# Substitutions in a minibinder against a PqqD family protein

The target was a PqqD family protein from Pajaroellobacter abortibovis.

Target sequence: MRRNEVPIKIAQDVHARAFDEELIILDLNGGVYYALDPIGARIWEGITRNIPLEEIIEAISIDYDESKERVKEDTLLLIKELEDQKLVIHTPTALSG

Starting binder: MSKREKYEAKKQALRELAALAIEILFERYKRGLLSEKEAIEAAKRVVSGLVRVLKAFIEGVKKGEPPDLTPEDFEPKEELLLQ

Folding the sequences together gives this model.
């Protein structure tokens, strides 16, 4: 499955502020705050900029000297958690825009 | 960035997010996009979240540790890549 090519976007009413390399997220729908460390903030920024997930994974693998397979697995787990918390959503490629 | 500078920046980011949230809710109420009840309930949730953060901050100070704004109420916390 080519999940890293499925458009992912930040959900409605989810806002974030960076501090240093980290991130705080507020989900206005529930009033819940989340924190992401530097790697999570990097993934979030990439999603915000519509960078393909594979490119985000590759950049992280290089910057942190971690295997691409390990980074991909952990990134997909984070994205699943973000989806479970309704912080990100999948959009069909034909409807992205 | 020093540990203290990071904490101050994190507190500023939290303040900005809360202010943004209240501004959004008020604007939606004024435009008729939210009922009074819906706006108040959403604001209560935002404030409840900040209280949890404040409690975690206070607990860190009582233990004599630097404040950590990523307690169990934040997910994910310092660990982005799940094991």
């Amino acid at each position: 499955m080519r999940r890293n090519e499925v458009p992912i976007k930040i959900a409605q009413d989810v806002h974030a502020r960076a501090f240093d390399e980290e991130l705080i997220i507020l989900d206005l729908n529930g009033g819940v705050y989340y924190a992401l460390d530097p790697i999570g903030a990097r993934i979030w920024e990439g999603i915000t900029r519509n960078i393909p997930l594979e490119e985000i994974i590759e950049a992280i693998s290089i910057d942190y000297d971690e295997s691409k397979e390990r980074v991909k697995e952990d990134t997909l787990l984070l994205i699943k958690e973000l989806e479970d918390q309704k912080l990100v959503i999948h959009t069909p490629t034909a409807l992205s825009g | 960035m020093s540990k203290r500078e990071k904490y101050e920046a994190k507190k500023q980011a939290l303040r900005e997010l809360a202010a943004l949230a209240i501004e959004i809710l008020f604007e939606r109420y004024k435009r008729g996009l939210l009922s009074e009840k819906e706006a108040i309930e959403a604001a209560k949730r935002v404030v409840s979240g900040l209280v949890r953060v404040l409690k975690a901050f206070i607990e860190g100070v009582k233990k004599g540790e630097p404040p950590d704004l990523t307690p169990e109420d934040f997910e994910p916390k310092e660990e982005l890549l799940l094991q």

All structures and changes in binding described here were computed, not measured.

## Step 1: Ala42 to Leu, Ala43 to Met

In this variant, predicted recognition of the target improved over the starting design. Neither helix 2 alanine had made a lasting contact. Leu42 now lay against target Gly30 in place of binder Arg45, while Met43 found no partner. The pose shifted, and binder Leu17 reached target Tyr33. Leucine may suit the exposed backbone around a glycine, though its effect was not isolated. This variant became the template, the design on which further substitutions were made.

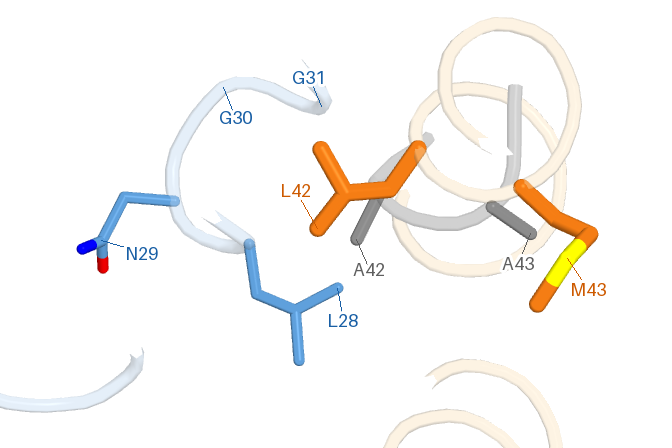
Ala42 to Leu and Ala43 to Met beside target Leu28 to Gly31, with old side chains gray, new ones orange and target residues blue. Each close-up shows one of several predicted models, with close polar atoms joined by dashes; the description keeps to bonds found in a majority of the models.

## Step 2: Ala19 to Phe, Lys44 to Ile

This pair lost predicted affinity relative to the template and was dropped. Neither position, in helices 1 and 2 respectively, engaged the target before or after. The binder nevertheless moved, separating its Lys10 from target Ile24 and its Leu17 from target Tyr33, which suggests an indirect effect.

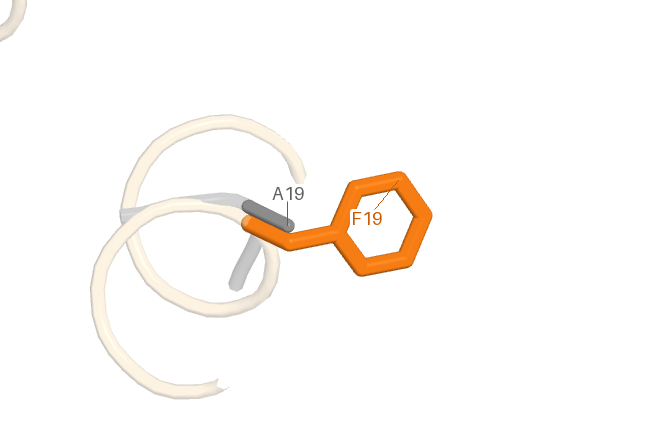
Ala19 to Phe, with no target residue near enough to show.

## Step 3: Glu16 to Phe, Arg28 to Gln

According to the structural model, these substitutions decreased binding, so the template stayed. On helix 1, Glu16 had formed a salt bridge with target Arg17, and Arg28 with target Asp13. The neutral replacements held neither partner, and the binder docked differently. The charge pairs probably helped align the helix.

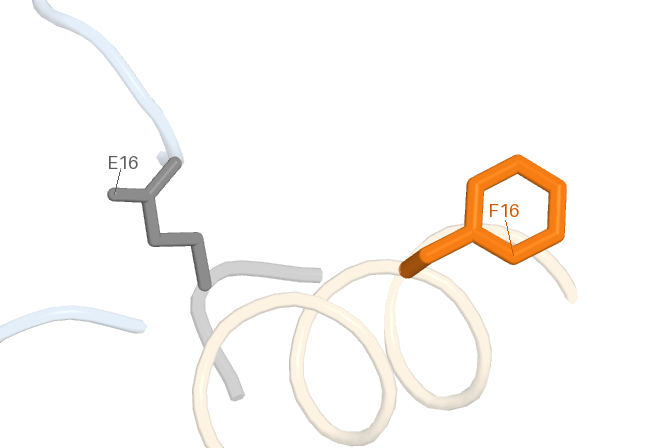
Glu16 to Phe, with the old binder overlaid on the new pose and no target residue in range.

## Step 4: Ala9 to His, Ala18 to Asp

The binder's modelled hold became much looser, and the pair was discarded. In helix 1, Ala9 had grazed target Phe19, and Ala18 target Tyr33. His9 gained a hydrogen bond to target Asp20, and Asp18 one to Tyr33. However, binder Met1 left Asp20, and Tyr33 lost both its packing with binder Leu17 and its backbone hydrogen bond with binder Val46. The new polar bonds apparently did not repay what they displaced.

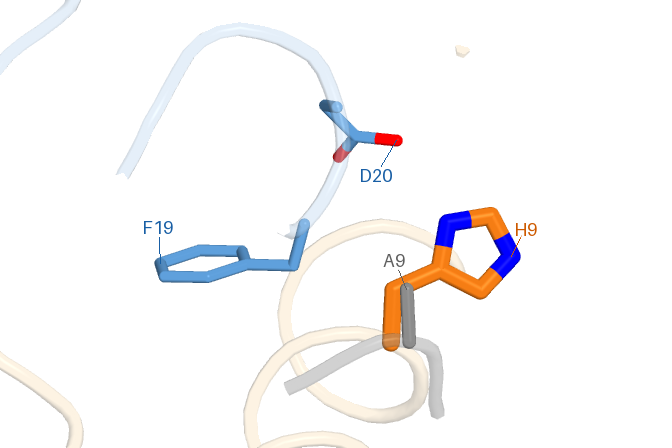
Ala9 to His beside target Phe19 and Asp20.

## Step 5: Ala13 to Gln, Leu17 to Asn, Ile24 to Leu, Leu42 to His

Predicted recognition was far poorer than in the template, which was retained. Binder Leu17 had nestled among target His15, Ala16, Arg17, Ile24, Leu26 and Tyr33, with binder Ala13 skimming the surface nearby. The binder's own Ile24 had covered target His15 and Leu28, and its Leu42 target Gly30. A polar asparagine in the central packing site was a likely cause, but the variant had no reliable pose to inspect.

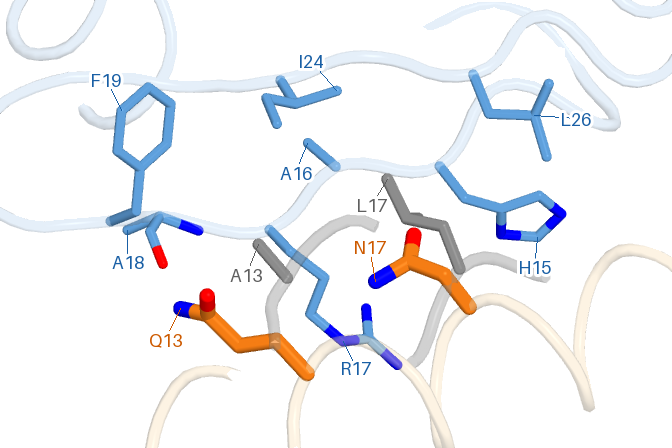
Leu17 to Asn and Ala13 to Gln, overlaid on the earlier pose near target His15 to Phe19, Ile24 and Leu26.

## Step 6: Ala9 to Ile, Ala13 to Ser, Leu14 to Phe, Leu17 to Asp

This helix 1 variant showed a large loss in computed affinity and was set aside. It could not be placed with confidence. The alanines had made only glancing contacts, whereas Leu14 had rested on target Ile24 and Tyr33, next to binder Leu17. Burying a charge at position 17 would be costly, and Phe14 may have added crowding.

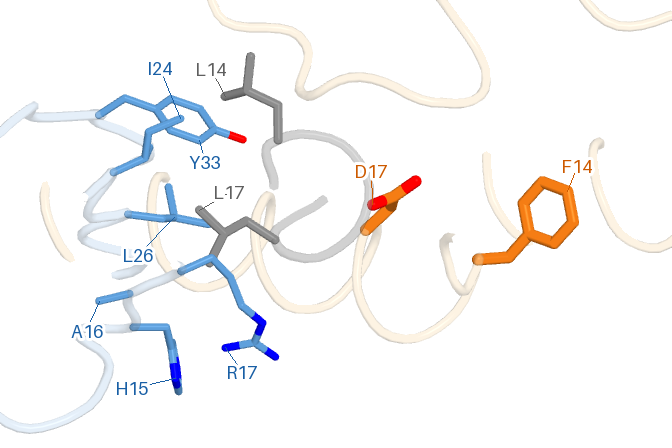
Leu17 to Asp and Leu14 to Phe, overlaid on the earlier pose near target His15 to Arg17, Ile24, Leu26 and Tyr33.

## Step 7: Lys10 to Asp, Leu25 to Gln

In the model, this pair sharply decreased binding and was not kept. Along helix 1, Lys10 had lain across target Phe19 and Ile24, and Leu25 against target Leu28. Both positions disengaged as the binder adopted another pose. Lysine's long hydrocarbon stem can pack against a ring, a job that aspartate is probably too short and polar to do.

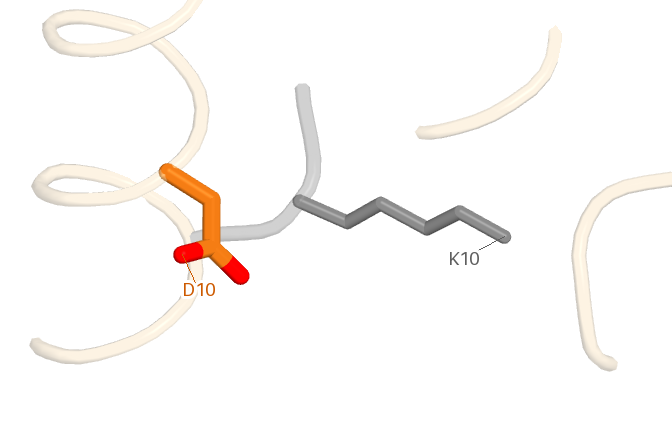
Lys10 to Asp, with the old binder overlaid on the new pose and no target residue close by.

## Step 8: Ala9 to Ile, Leu14 to Ala

The predicted grip loosened greatly, leaving the template unchanged. Ile9 turned a glancing contact with target Phe19 into real packing, but Ala14 only brushed target Ile24 and Tyr33, which leucine had covered. Uncovering that hydrophobic patch may have outweighed the gain, although Ile9 could also have been unfavorable.

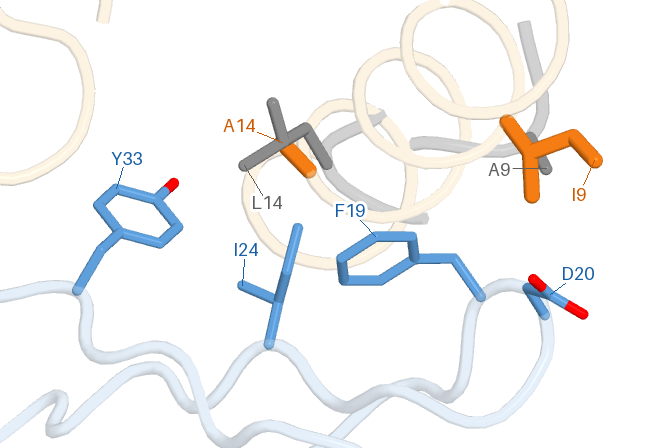
Leu14 to Ala and Ala9 to Ile with target Phe19, Asp20, Ile24 and Tyr33.

## Step 9: Leu14 to Val, Ala19 to Phe, Val47 to Thr, Phe57 to Tyr

Modelled recognition improved, and this variant became the template. Val14, smaller than leucine but still branched and nonpolar, kept the packing on target Ile24 and Tyr33. Phe19, Thr47 (helix 2) and Tyr57 (helix 3), like their predecessors, made no persistent contact.

Elsewhere, binder Lys10 gained a salt bridge to target Glu22, and binder Phe74 met target Tyr33. Binder Leu17 lost Tyr33, and binder Ile24 lost target His15. No single substitution could be credited, and Phe19 had also been part of the unsuccessful pair in step 2.

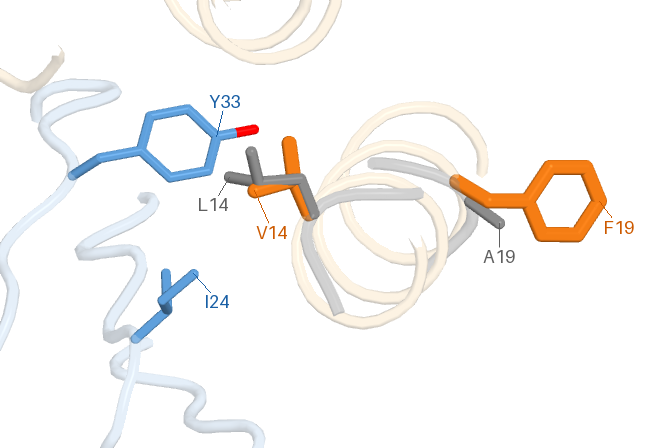
Leu14 to Val and Ala19 to Phe with target Ile24 and Tyr33.

## Step 10: Ser48 to Glu, Leu50 to Asn

This pair brought a gain in predicted affinity and joined the template. Both positions lay in the loop after helix 2, without a stable target contact in either version. New packing appeared elsewhere: binder Lys6 on target Phe19, binder Val46 on target Leu26, and binder Leu80 on target Tyr33. The recently gained Lys10 salt bridge and Phe74 contact disappeared. The more polar loop may have changed how neighboring segments settled.

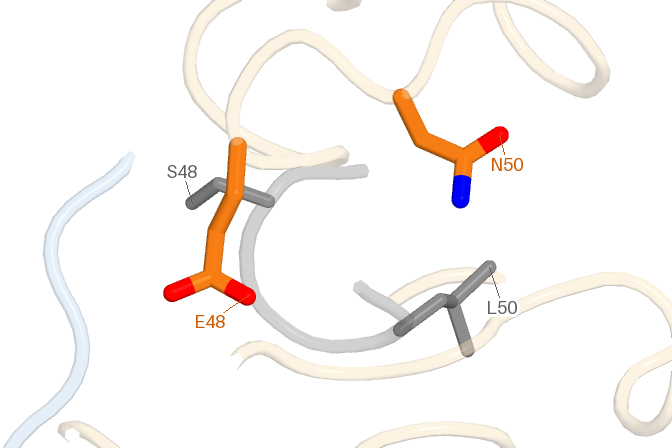
Ser48 to Glu and Leu50 to Asn, with no target residue within drawing distance.

## Step 11: Leu20 to Glu, Leu25 to Phe

The model indicated a large decrease in binding, and neither substitution was adopted. These helix 1 leucines had contacted target His15 and Leu28, respectively. In the variant's different pose, Glu20 had no partner and Phe25 sat on target Leu26. The added charge and bulk seemed a poor match for the original arrangement.

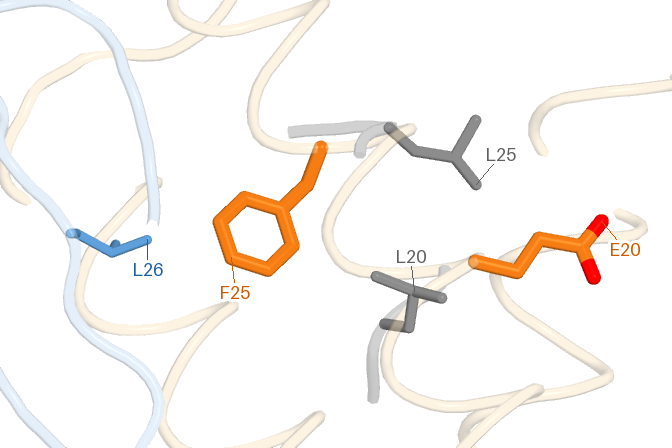
Leu25 to Phe and Leu20 to Glu near target Leu26, with the old binder overlaid on the new pose.

## Step 12: Lys10 to Leu, Val46 to Ile, Pro76 to Ala, Leu80 to Glu

Recognition was predicted to be far poorer, so the template stood. No dependable pose emerged. Lys10 had touched target Phe19, Val46 had combined packing on target Leu26 with a backbone hydrogen bond to target Tyr33, and Leu80 in helix 4 had leaned on that tyrosine. Pro76 lay in a loop off the interface. Glutamate is a poor stand-in for leucine against a ring, but any of these substitutions could have contributed.

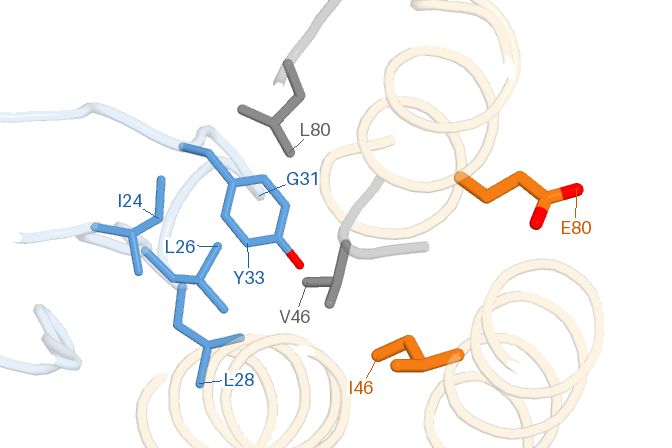
Val46 to Ile and Leu80 to Glu, overlaid on the earlier pose near target Ile24, Leu26, Leu28, Gly31 and Tyr33.

## Step 13: Lys10 to Met, Val14 to Ala, Ala21 to Gly, Val61 to Tyr

Computed affinity fell steeply, and the variant, which had no trustworthy pose, was dropped. Lys10 and Val14 had together covered target Phe19, Ile24 and Tyr33. Ala21 had just reached target Leu26 and Leu28, while Val61 in helix 3 had no target partner. As in step 8, alanine may have been too small at position 14, and glycine could have destabilized helix 1.

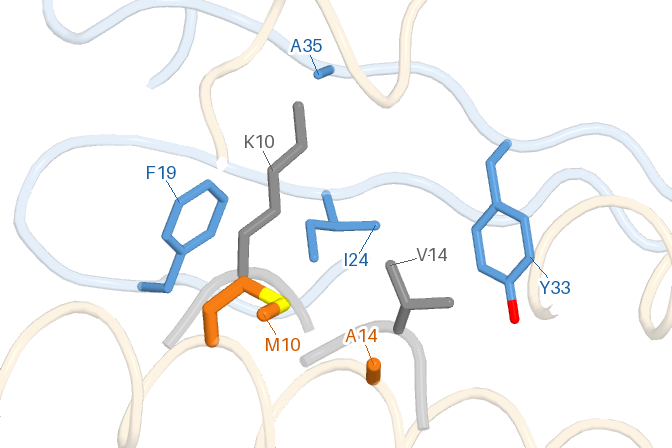
Lys10 to Met and Val14 to Ala with target Phe19, Ile24, Tyr33 and Ala35.

## Step 14: Met1 to Ile, Val14 to Lys

According to the model, these substitutions decreased binding, and they were not carried forward. At the N-terminus, Ile1 lay against target Asp20 as methionine had. Lys14 kept valine's contact with target Tyr33 but missed target Ile24, consistent with this patch preferring a branched, uncharged side chain.

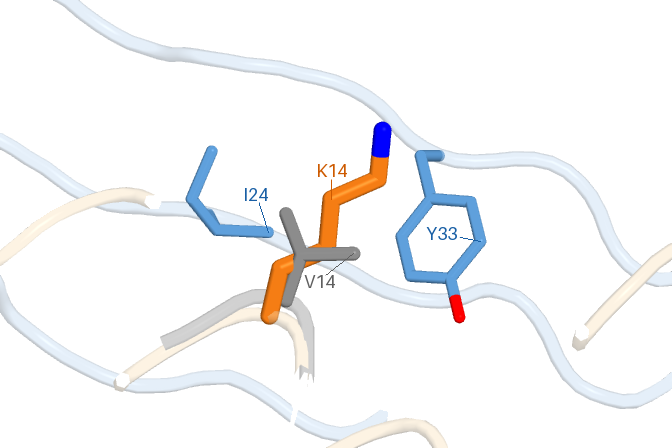
Val14 to Lys beside target Ile24 and Tyr33.

## Step 15: Lys6 to Asn, Ile24 to Leu, Arg28 to Val, Leu42 to Gln

The expected hold was far looser, and the template remained. Binder Lys6 had packed against target Phe19 and formed salt bridges with target Asp20 and Glu22, while binder Arg28 had paired with target Asp13. Binder Ile24 had rested on target His15 and Leu28, and Leu42 was by now only marginally in contact. Losing the positive charges was a plausible cause, though the new pose was too uncertain to interpret.

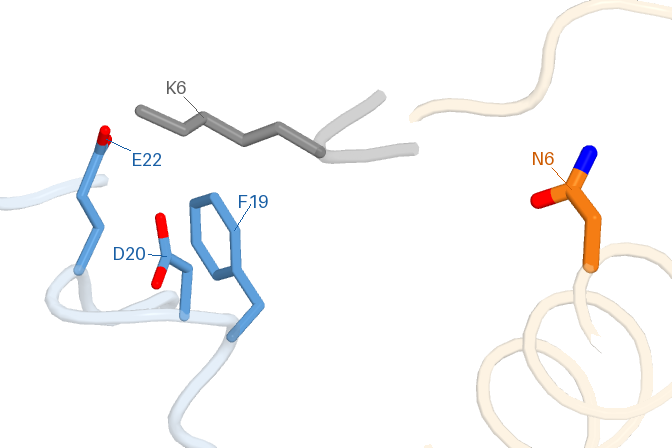
Lys6 to Asn, overlaid on the earlier pose near target Phe19, Asp20 and Glu22.

## Step 16: Lys6 to Leu, Ala9 to Gly, Leu20 to Ile, Val46 to Lys

Predicted recognition was much poorer than in the template, and the set was rejected. Leu6 lost the salt bridges to target Asp20 and Glu22, Ile20 retained little contact with target His15, and Gly9 still only grazed target Phe19. As the pose shifted, Lys46 bonded to the backbone of target Leu28 and took over target Gly31 from binder Arg45. Those gains apparently could not offset the losses, which included Val46's contacts with target Leu26 and Tyr33.

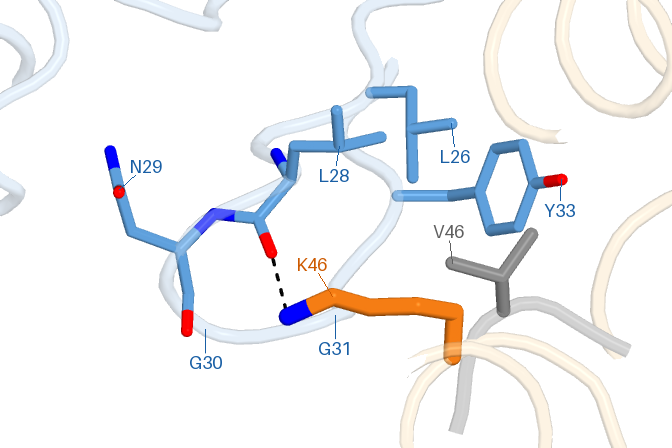
Val46 to Lys among target Leu26, Leu28 to Gly31 and Tyr33.

## Step 17: Glu16 to Gly, Arg45 to Tyr

This pair suffered a large loss in predicted affinity and was not kept. Glu16 had paired with target Arg17, and Arg45 in helix 2 had lain on target Gly31. The variant found no convincing pose. Glycine removed a complementary charge and may have weakened helix 1, while a rigid ring may have fitted the target loop poorly.

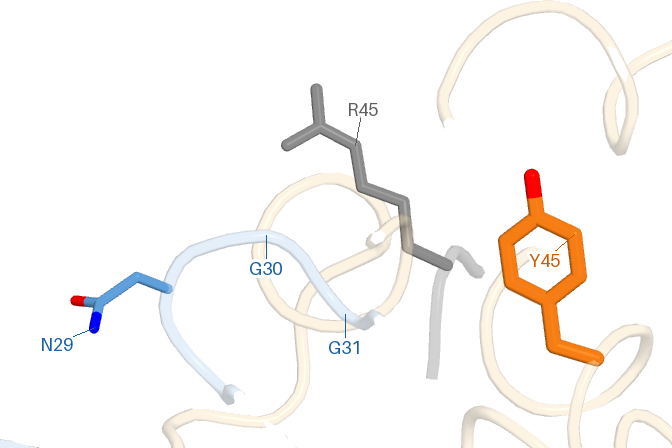
Arg45 to Tyr, overlaid on the earlier pose near target Asn29, Gly30 and Gly31.

## The resulting design and what the predictions favored

The best design came from step 10 and was predicted to bind far better than the start. It carried Leu14 to Val, Ala19 to Phe, Ala42 to Leu, Ala43 to Met, Val47 to Thr, Ser48 to Glu, Leu50 to Asn and Phe57 to Tyr, and its interface was modelled with confidence.

Final binder: MSKREKYEAKKQAVRELAFLAIEILFERYKRGLLSEKEAIELMKRVTEGNVRVLKAYIEGVKKGEPPDLTPEDFEPKEELLLQ

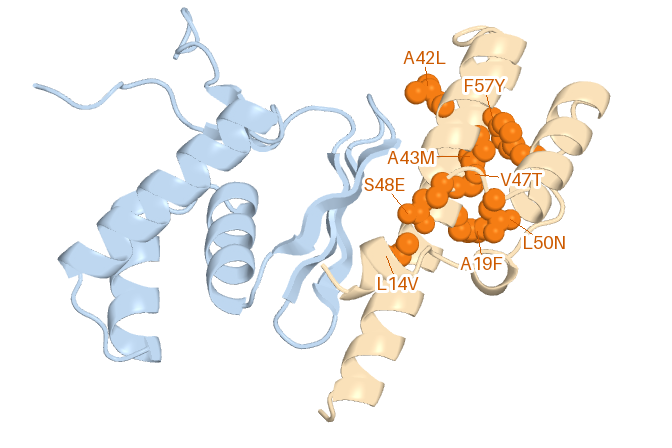
The final complex, with the target pale blue, the binder pale orange and side chains that differ from the start as orange spheres.

The predictions favored an aliphatic face on helix 1, laid across the target's strands and centered on binder Leu17. Around it, binder Val14 covered target Ile24 and Tyr33, while binder Leu20, Ile24 and Leu25 covered target His15 and Leu28. The binder's Lys10, Arg45, Val46 and Leu80 added packing on target Phe19, Gly31, Leu26 and Tyr33, respectively, with Val46 also supplying a backbone hydrogen bond. Complementary charges framed this surface: binder Lys6 for target Asp20 and Glu22, binder Glu16 for target Arg17, and binder Arg28 for target Asp13.

The predictions went against variants that removed those salt bridges, made the aliphatic face polar, put phenylalanine at position 14 or 25, shrank position 14 to alanine, or introduced glycine into helix 1. The improved variants kept the chemistry of the central face and mostly changed residues outside it. Because every step combined substitutions, these preferences for individual positions remain inferences.